# Substitutions in a minibinder against a Rhodococcus ESX-1 secretion-associated protein

The target is an ESX-1 secretion-associated protein from Rhodococcus.

Target sequence: MSLYVDHTALEEITATCGAASRTVGEVGETVPLSVDAGDATALVLGIAALLLENGGELVAALAKTSVVVAEINTAYRNGDHDLASDLTRAWTE

Starting minibinder sequence: MSKTDLLKKVIEDAANLFPAEALKALDKAIEAAEKDPDEVKEIVEKAKKRLKKIIKNFKEEPKEILS

Computed backbone of the complex, before any changes:
């Protein structure tokens, strides 16, 4: 059974995705922009770059999910159940 | 557990696991950097795999819940 019409539940999922996106993005705030690790400085900065790159990917995925769920909720509110079903299917492919 | 509850859990798991694994990897790499640069490479590769798996699970699990 797919998501059914429960606008409050869809709003909660939208908000949860937004909060999660911010939480993951905050990891980037803890990553040092410069570090002195002697000979290992380049390697440590490489890990920082890895964290920022992967964090950005997850932030984008969470933000996209939030937008899509909000669009599905709007489609249901407008009575466009065919659109809501199409959006759900596209999201889960 | 409702599909809504399952989706919230998937989202919350990604948001909790990613920071924990990322910060753990950073801490380990800083500690290793002063002693063994080759260990740093291993730490980076393991972290890459774990972080990519967390992202992959987040992209795939809603598909399974809604199928």
């Amino acid at each position: 059974m797919s998501l059914y019409v429960d606008h409050t539940a869809l709003e909660e999922i939208t908000a949860t995705c937004g909060a999660a996106s911010r939480t993951v993005g905050e990891v980037g705030e803890t990553v040092p922009l410069s570090v002195d690790a002697g000979d290992a400085t380049a390697l440590v900065l490489g890990i920082a770059a890895l964290l920022l790159e992967n964090g950005g990917e997850l932030v984008a995925a969470l933000a996209k999910t939030s937008v899509v769920v909000a669009e599905i909720n709007t489609a249901y509110r407008n009575g466009d159940h065919d659109l809501a079903s199409d959006l759900t299917r596209a999201w889960t492919e | 557990m409702s599909k809504t509850d399952l989706l919230k859990k998937v989202i919350e798991d990604a948001a909790n696991l990613f920071p924990a694994e990322a910060l753990k990897a950073l801490d380990k790499a800083i500690e290793a950097a002063e002693k063994d640069p080759d260990e740093v490479k291993e730490i980076v590769e393991k972290a890459k795999k774990r972080l990519k798996k967390i992202i992959k699970n987040f992209k795939e699990e809603p598909k399974e819940i809604l199928s």

All structures and binding outcomes described here are computed predictions, and none has been measured.

## Central contacts of the two binder helices

The first variant changes the binder from I to R at position 55 and F to K at position 58. In the starting design, the initial parent, I55 lies against target N54, E57 and L58, and F58 against target L58, A61, L62 and T65. The predicted effect on binding is strongly unfavorable. The variant cannot be placed reliably, probably because charged side chains suit this largely nonpolar surface poorly.

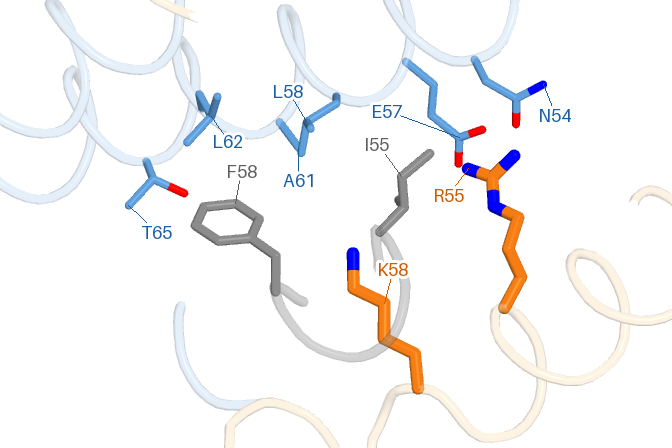
I to R at position 55 and F to K at position 58 are overlaid on the parent's pose, with old side chains gray, new ones orange, and target N54, E57, L58, A61, L62 and T65 blue. The close-ups each come from a single predicted structure, whose polar contacts are dashed; a bond that most other predictions lack is treated as absent in the text.

The next variant pairs F to Y at position 18 with A to D at position 33. Binder F18 contacts target V24, N54, G55 and L58, while A33 grazes target A40 and V44. The pair is predicted to be detrimental to binding, and the parent stays. The pose is uncertain, but either a buried hydroxyl or a carboxylate beside nonpolar residues could be responsible.

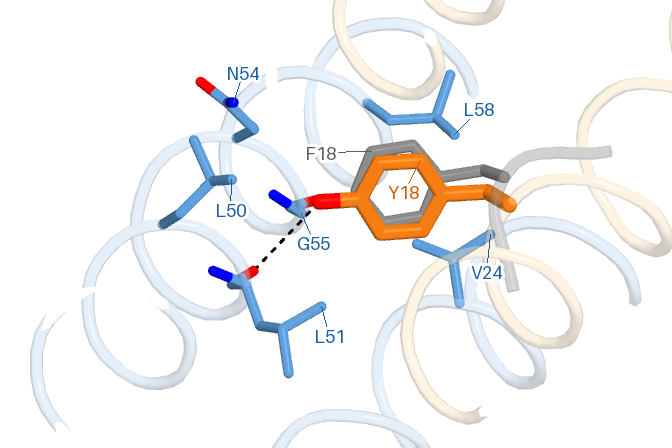
F to Y at position 18 is shown with target V24, N54, G55 and L58.

Substituting I to M at position 11 alters a contact with target T16 and C17. There is reason to expect weaker binding than the parent's. No dependable complex emerges, and flexible methionine may fit here less well than branched isoleucine.

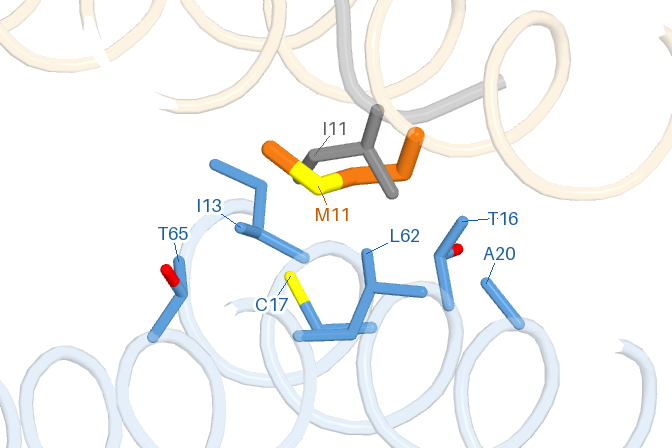
I to M at position 11 is shown with target I13, T16, C17 and A20.

A to M at position 15 lengthens a side chain that rests on target A20. In silico, affinity declines relative to the parent. The new contacts are unresolved, although the result suggests little room opposite A20.

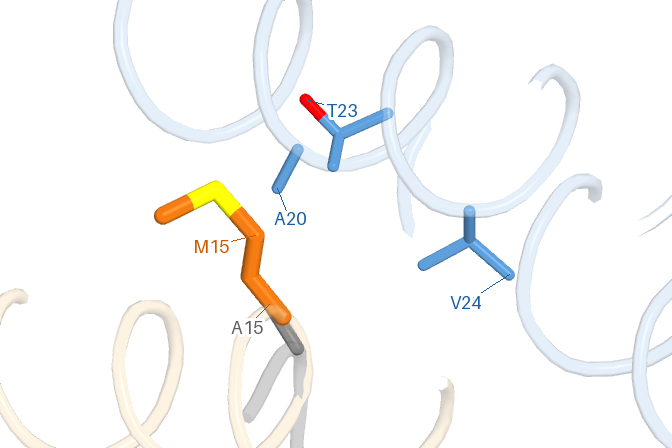
A to M at position 15 is shown with target A20, T23 and V24.

## Contacts near the binder's termini

K to I at position 8 comes with E to K at position 12. Binder K8 forms a salt bridge with target E12, and the binder's own E12 only brushes target T16. The variant is predicted to gain considerable affinity and becomes the parent. I8 lies against target E12, I13 and T16, and K12 against T16, while binder A14 and L66 gain contacts with target L58 and L3, respectively. Nonpolar packing may be worth more here than an exposed ion pair, though the two substitutions are not separated.

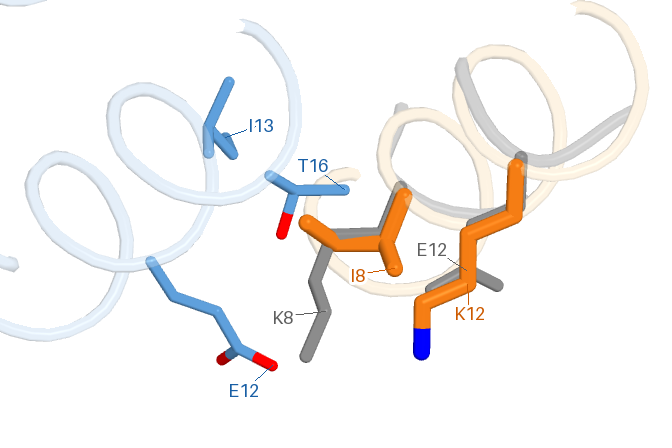
K to I at position 8 and E to K at position 12 are shown with target E12, I13 and T16.

K to S at position 63 shortens a residue that meets target T92 and E93. This leaves a much weaker predicted binder, which is set aside. S63 keeps T92 but loses E93, and binder L7 loses target L3. Lysine's length and charge probably suit the target's acidic C-terminus.

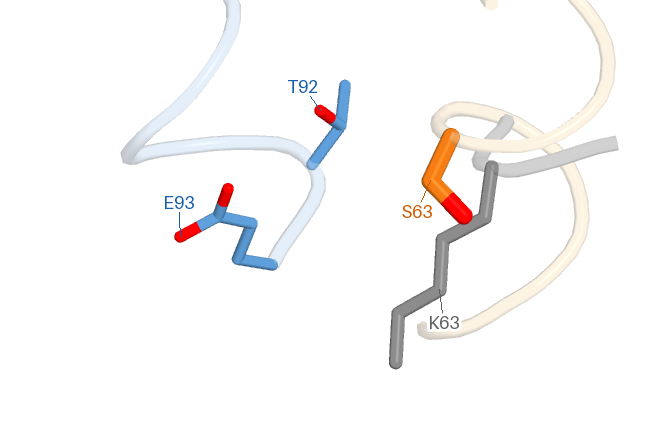
K to S at position 63 is shown with target T92 and E93.

Another variant carries K to Q at position 3 and K to H at position 63. K3 touches target M1, and K63 target T92 and E93. The computed verdict is strongly unfavorable, with no reliable pose. This agrees with a preference for lysine at 63, although position 3 may contribute.

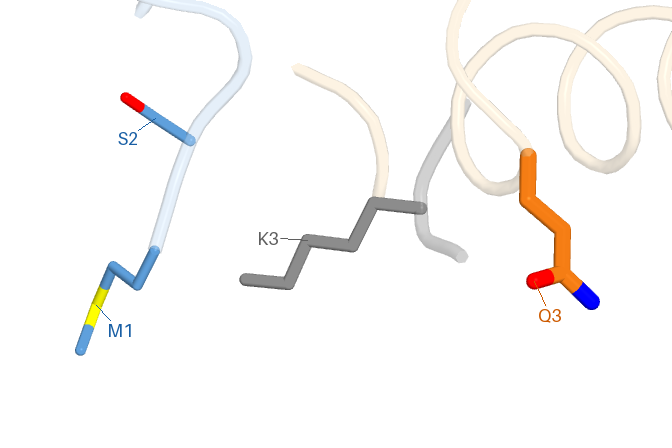
K to Q at position 3 is overlaid on the parent's pose beside target M1 and S2.

K to Q at position 52 is combined with L to F at position 66. K52 hydrogen-bonds to target N54, and L66 contacts target L3, W91 and T92. For modelled binding, the combination is detrimental. F66 keeps the same partners, but Q52 scarcely reaches N54 and binder L7 loses target L3. The missing hydrogen bond is one plausible cause, and the bulkier ring another.

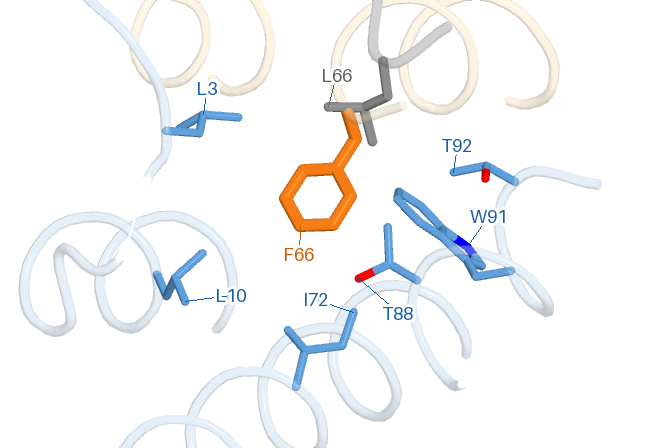
L to F at position 66 is shown with target L3, W91 and T92.

## Packing along the helical faces

P to W at position 19 replaces a compact residue lying against target V27. Binding is expected to be much weaker, and the parent is retained. The complex is poorly defined; the indole may be too large, or proline may help shape the first helix.

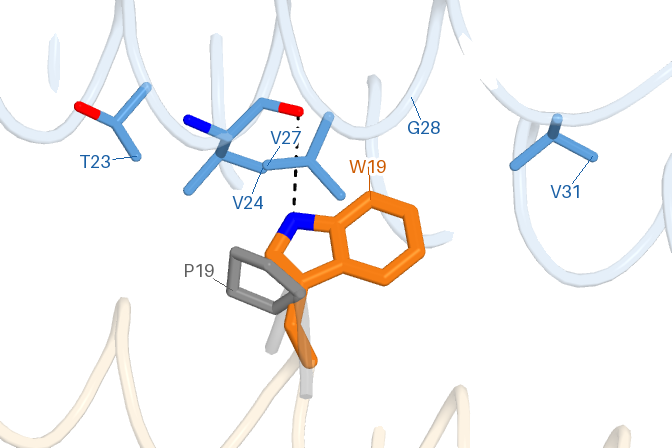
P to W at position 19 is shown with target T23, V24, V27 and V31.

I to H at position 55 and F to W at position 58 alter the residues covering the target helix from N54 to T65. Computed affinity falls far below the parent's. No trustworthy pose results, and either histidine's polarity or tryptophan's bulk could disturb the fit around target L58.

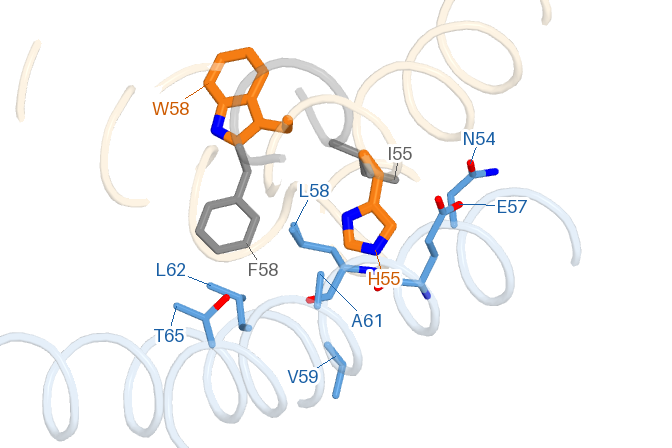
I to H at position 55 and F to W at position 58 are overlaid on the parent's pose beside target N54, E57, L58, A61, L62 and T65.

F to L at position 58 is paired with K to N at position 63. F58 contacts target L58, A61, L62 and T65, and K63 reaches target T92 and E93. The variant loses much of its predicted affinity, and its placement is uncertain. Since shortening residue 63 is costly alone, leucine cannot be judged separately.

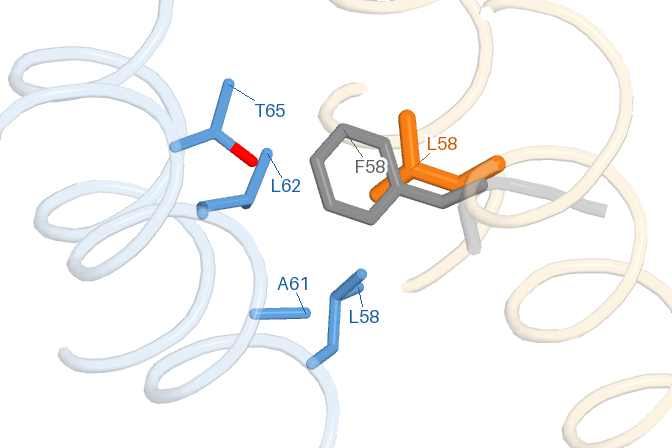
F to L at position 58 is shown with target L58, A61, L62 and T65.

In the first helix, T to V at position 4 accompanies L to W at position 7. T4 touches target A9 and I13, and L7 target L3 and I13. The substitutions leave a far weaker binder in the prediction, without a settled pose. Valine is close to threonine in size, so crowding by tryptophan seems the likelier cause.

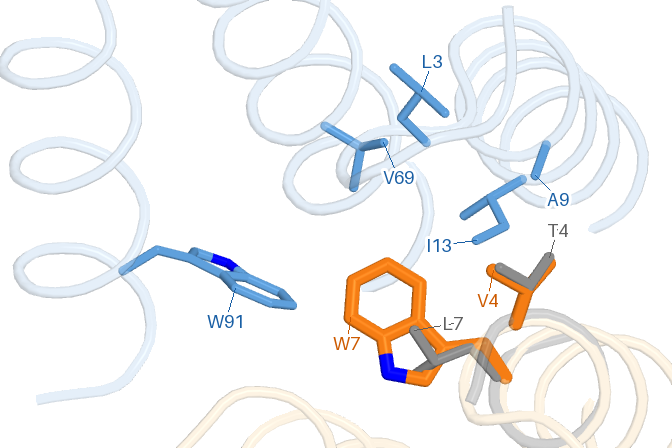
T to V at position 4 and L to W at position 7 are shown with target L3, A9, I13 and W91.

A to L at position 15 enlarges the residue facing target A20. The predicted effect on binding is strongly unfavorable. No contacts can be assigned, but leucine and methionine together suggest that the helices approach too closely here for a large side chain.

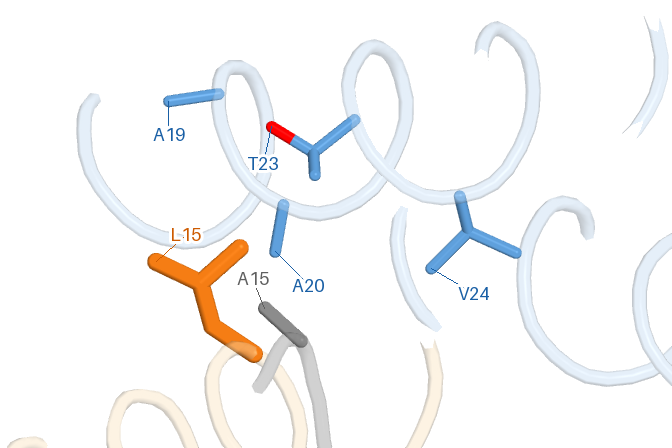
A to L at position 15 is shown with target A19, A20, T23 and V24.

T to F at position 4 comes with L to Q at position 66. T4 sits against target A9 and I13, and L66 against target L3, W91 and T92. The pair is modelled as highly detrimental, and the pose is unresolved. The ring may crowd its site, or glutamine may weaken the nonpolar contact with W91.

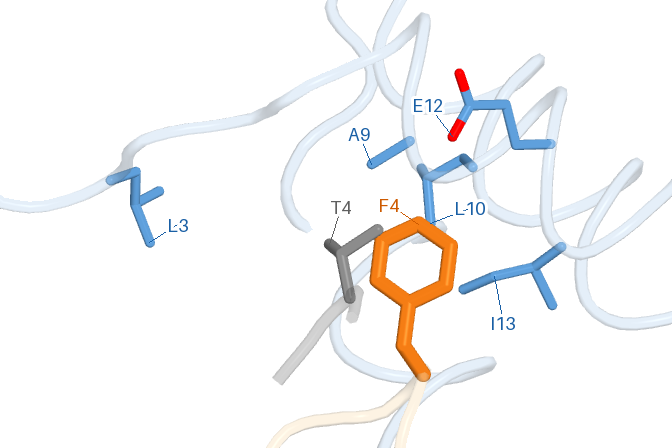
T to F at position 4 is shown with target A9, L10, E12 and I13.

V to Y at position 44 is combined with F to Q at position 58. Binder V44 touches target I47, while F58 covers target L58, A61, L62 and T65. There is reason to expect much weaker binding. With no reliable complex, contacts cannot apportion the loss, though removing the phenyl ring from a nonpolar patch is plausibly costly.

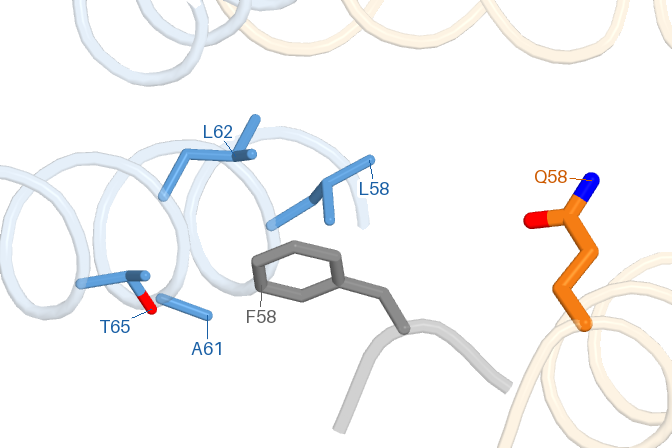
F to Q at position 58 is overlaid on the parent's pose beside target L58, A61, L62 and T65.

A to R at position 29 accompanies K to M at position 59. A29 contacts target I47, and K59 forms a salt bridge with target E57. In silico, affinity drops steeply, so the parent remains the design with I8 and K12. The pose is uncertain, but arginine may fit poorly beside I47, and methionine cannot keep the ion pair.

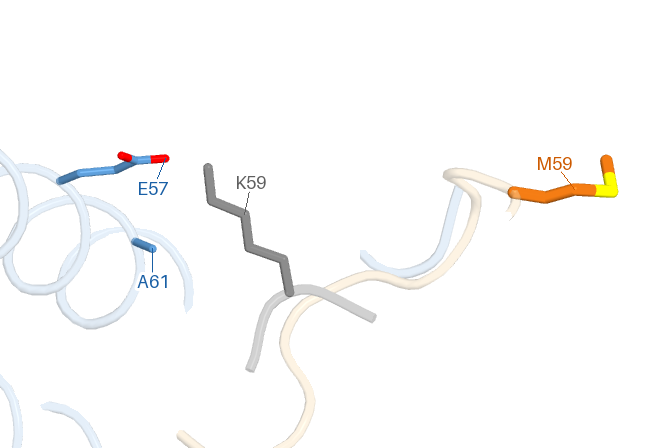
K to M at position 59 is overlaid on the parent's pose beside target E57 and A61.

## The start of the second helix and the face of the first

K to E at position 12, a reversion, is paired with V to L at position 40. K12 lies against target T16, and V40 against target L43. The variant gains predicted affinity and becomes the parent. Binder E12 only skims T16, while L40 keeps the contact with L43. Leucine may fill this nonpolar site better, but the contacts do not clearly explain the gain, and the charge reversal may contribute.

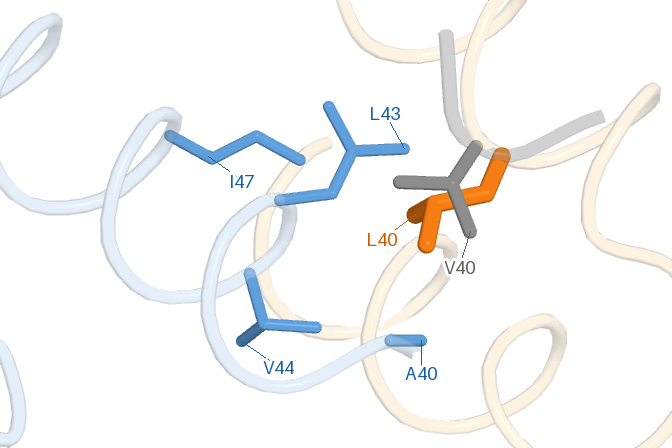
V to L at position 40 is shown with target A40, L43, V44 and I47.

V to Y at position 44 is now made alone, replacing the valine that touches target I47. It leaves a much stronger predicted binder and is carried forward. Y44 spans target G46, I47 and L50, and binder I43 and L51 gain contacts with target I47 and N54, respectively. The absence of a side chain at G46 probably makes room for the ring. The earlier loss with this tyrosine therefore likely reflects glutamine at 58, although the parents differ.

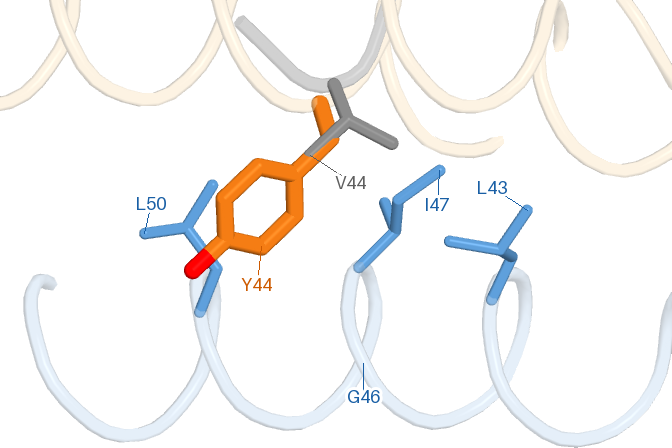
V to Y at position 44 is shown with target L43, G46, I47 and L50.

I to K at position 8 is combined with P to L at position 19. I8 contacts target E12, I13 and T16, and P19 target V27. The computed verdict is unfavorable, and the parent stays. K8 regains the salt bridge with target E12 but loses T16, while L19 meets target T23 and E26 instead of V27. Binder E12, A15 and F18 gain target T16, T23 and V27, respectively, whereas binder A14 loses target L58 and binder F58 loses target T65. The binder appears to shift, and either substitution could be responsible.

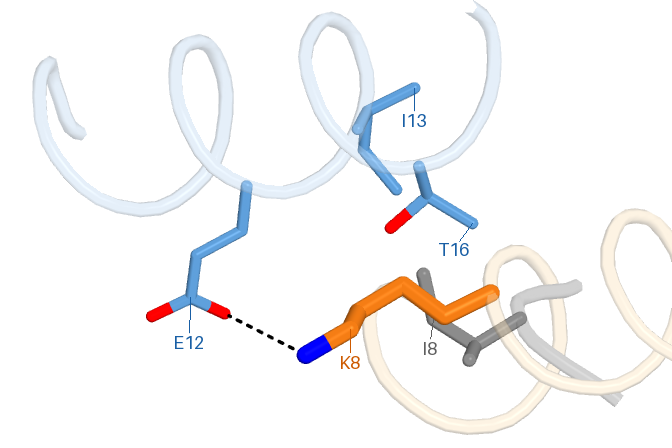
I to K at position 8 is shown with target E12, I13 and T16.

## The interface as a whole

The best design carries K to I at position 8, V to L at position 40 and V to Y at position 44. Its interface is modelled with confidence, and its predicted binding is far better than that of the starting design.

Final sequence: MSKTDLLIKVIEDAANLFPAEALKALDKAIEAAEKDPDELKEIYEKAKKRLKKIIKNFKEEPKEILS

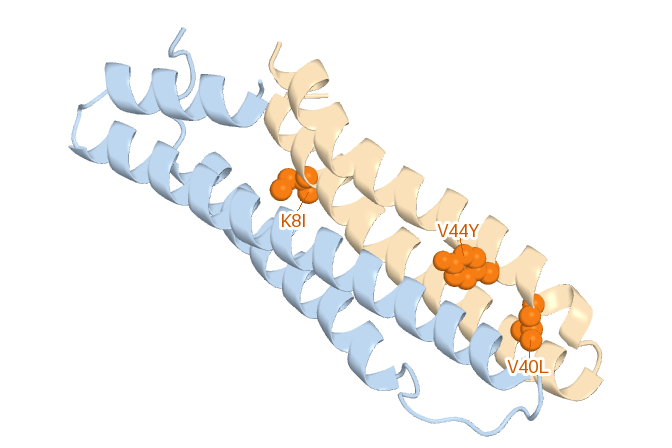
The final complex is shown with the target pale blue, the binder pale orange, and side chains that differ from the start as orange spheres.

The predictions favor a long, mostly nonpolar face across both binder helices. At its center, F18, I55 and F58 gather around target L58. The clearest single gain comes from tyrosine at 44, over target G46, I47 and L50. Aliphatic residues extend the face, with I8 and I11 along target E12 to C17, L40 against target A40, L43 and V44, and L66 on target W91, although the evidence for I8, L40 and L66 comes from paired substitutions. At the edges, the favored design keeps lysines at 52, 59 and 63, which respectively hydrogen-bond to target N54, pair with target E57 and hydrogen-bond to the backbone of target E93.

The predictions argue against enlarging binder A15, and against methionine at 11, tryptophan at 19 or serine at 63. Less directly, paired substitutions caution against polar or charged residues at 55 and 58 and bulky aromatics at 4 and 7.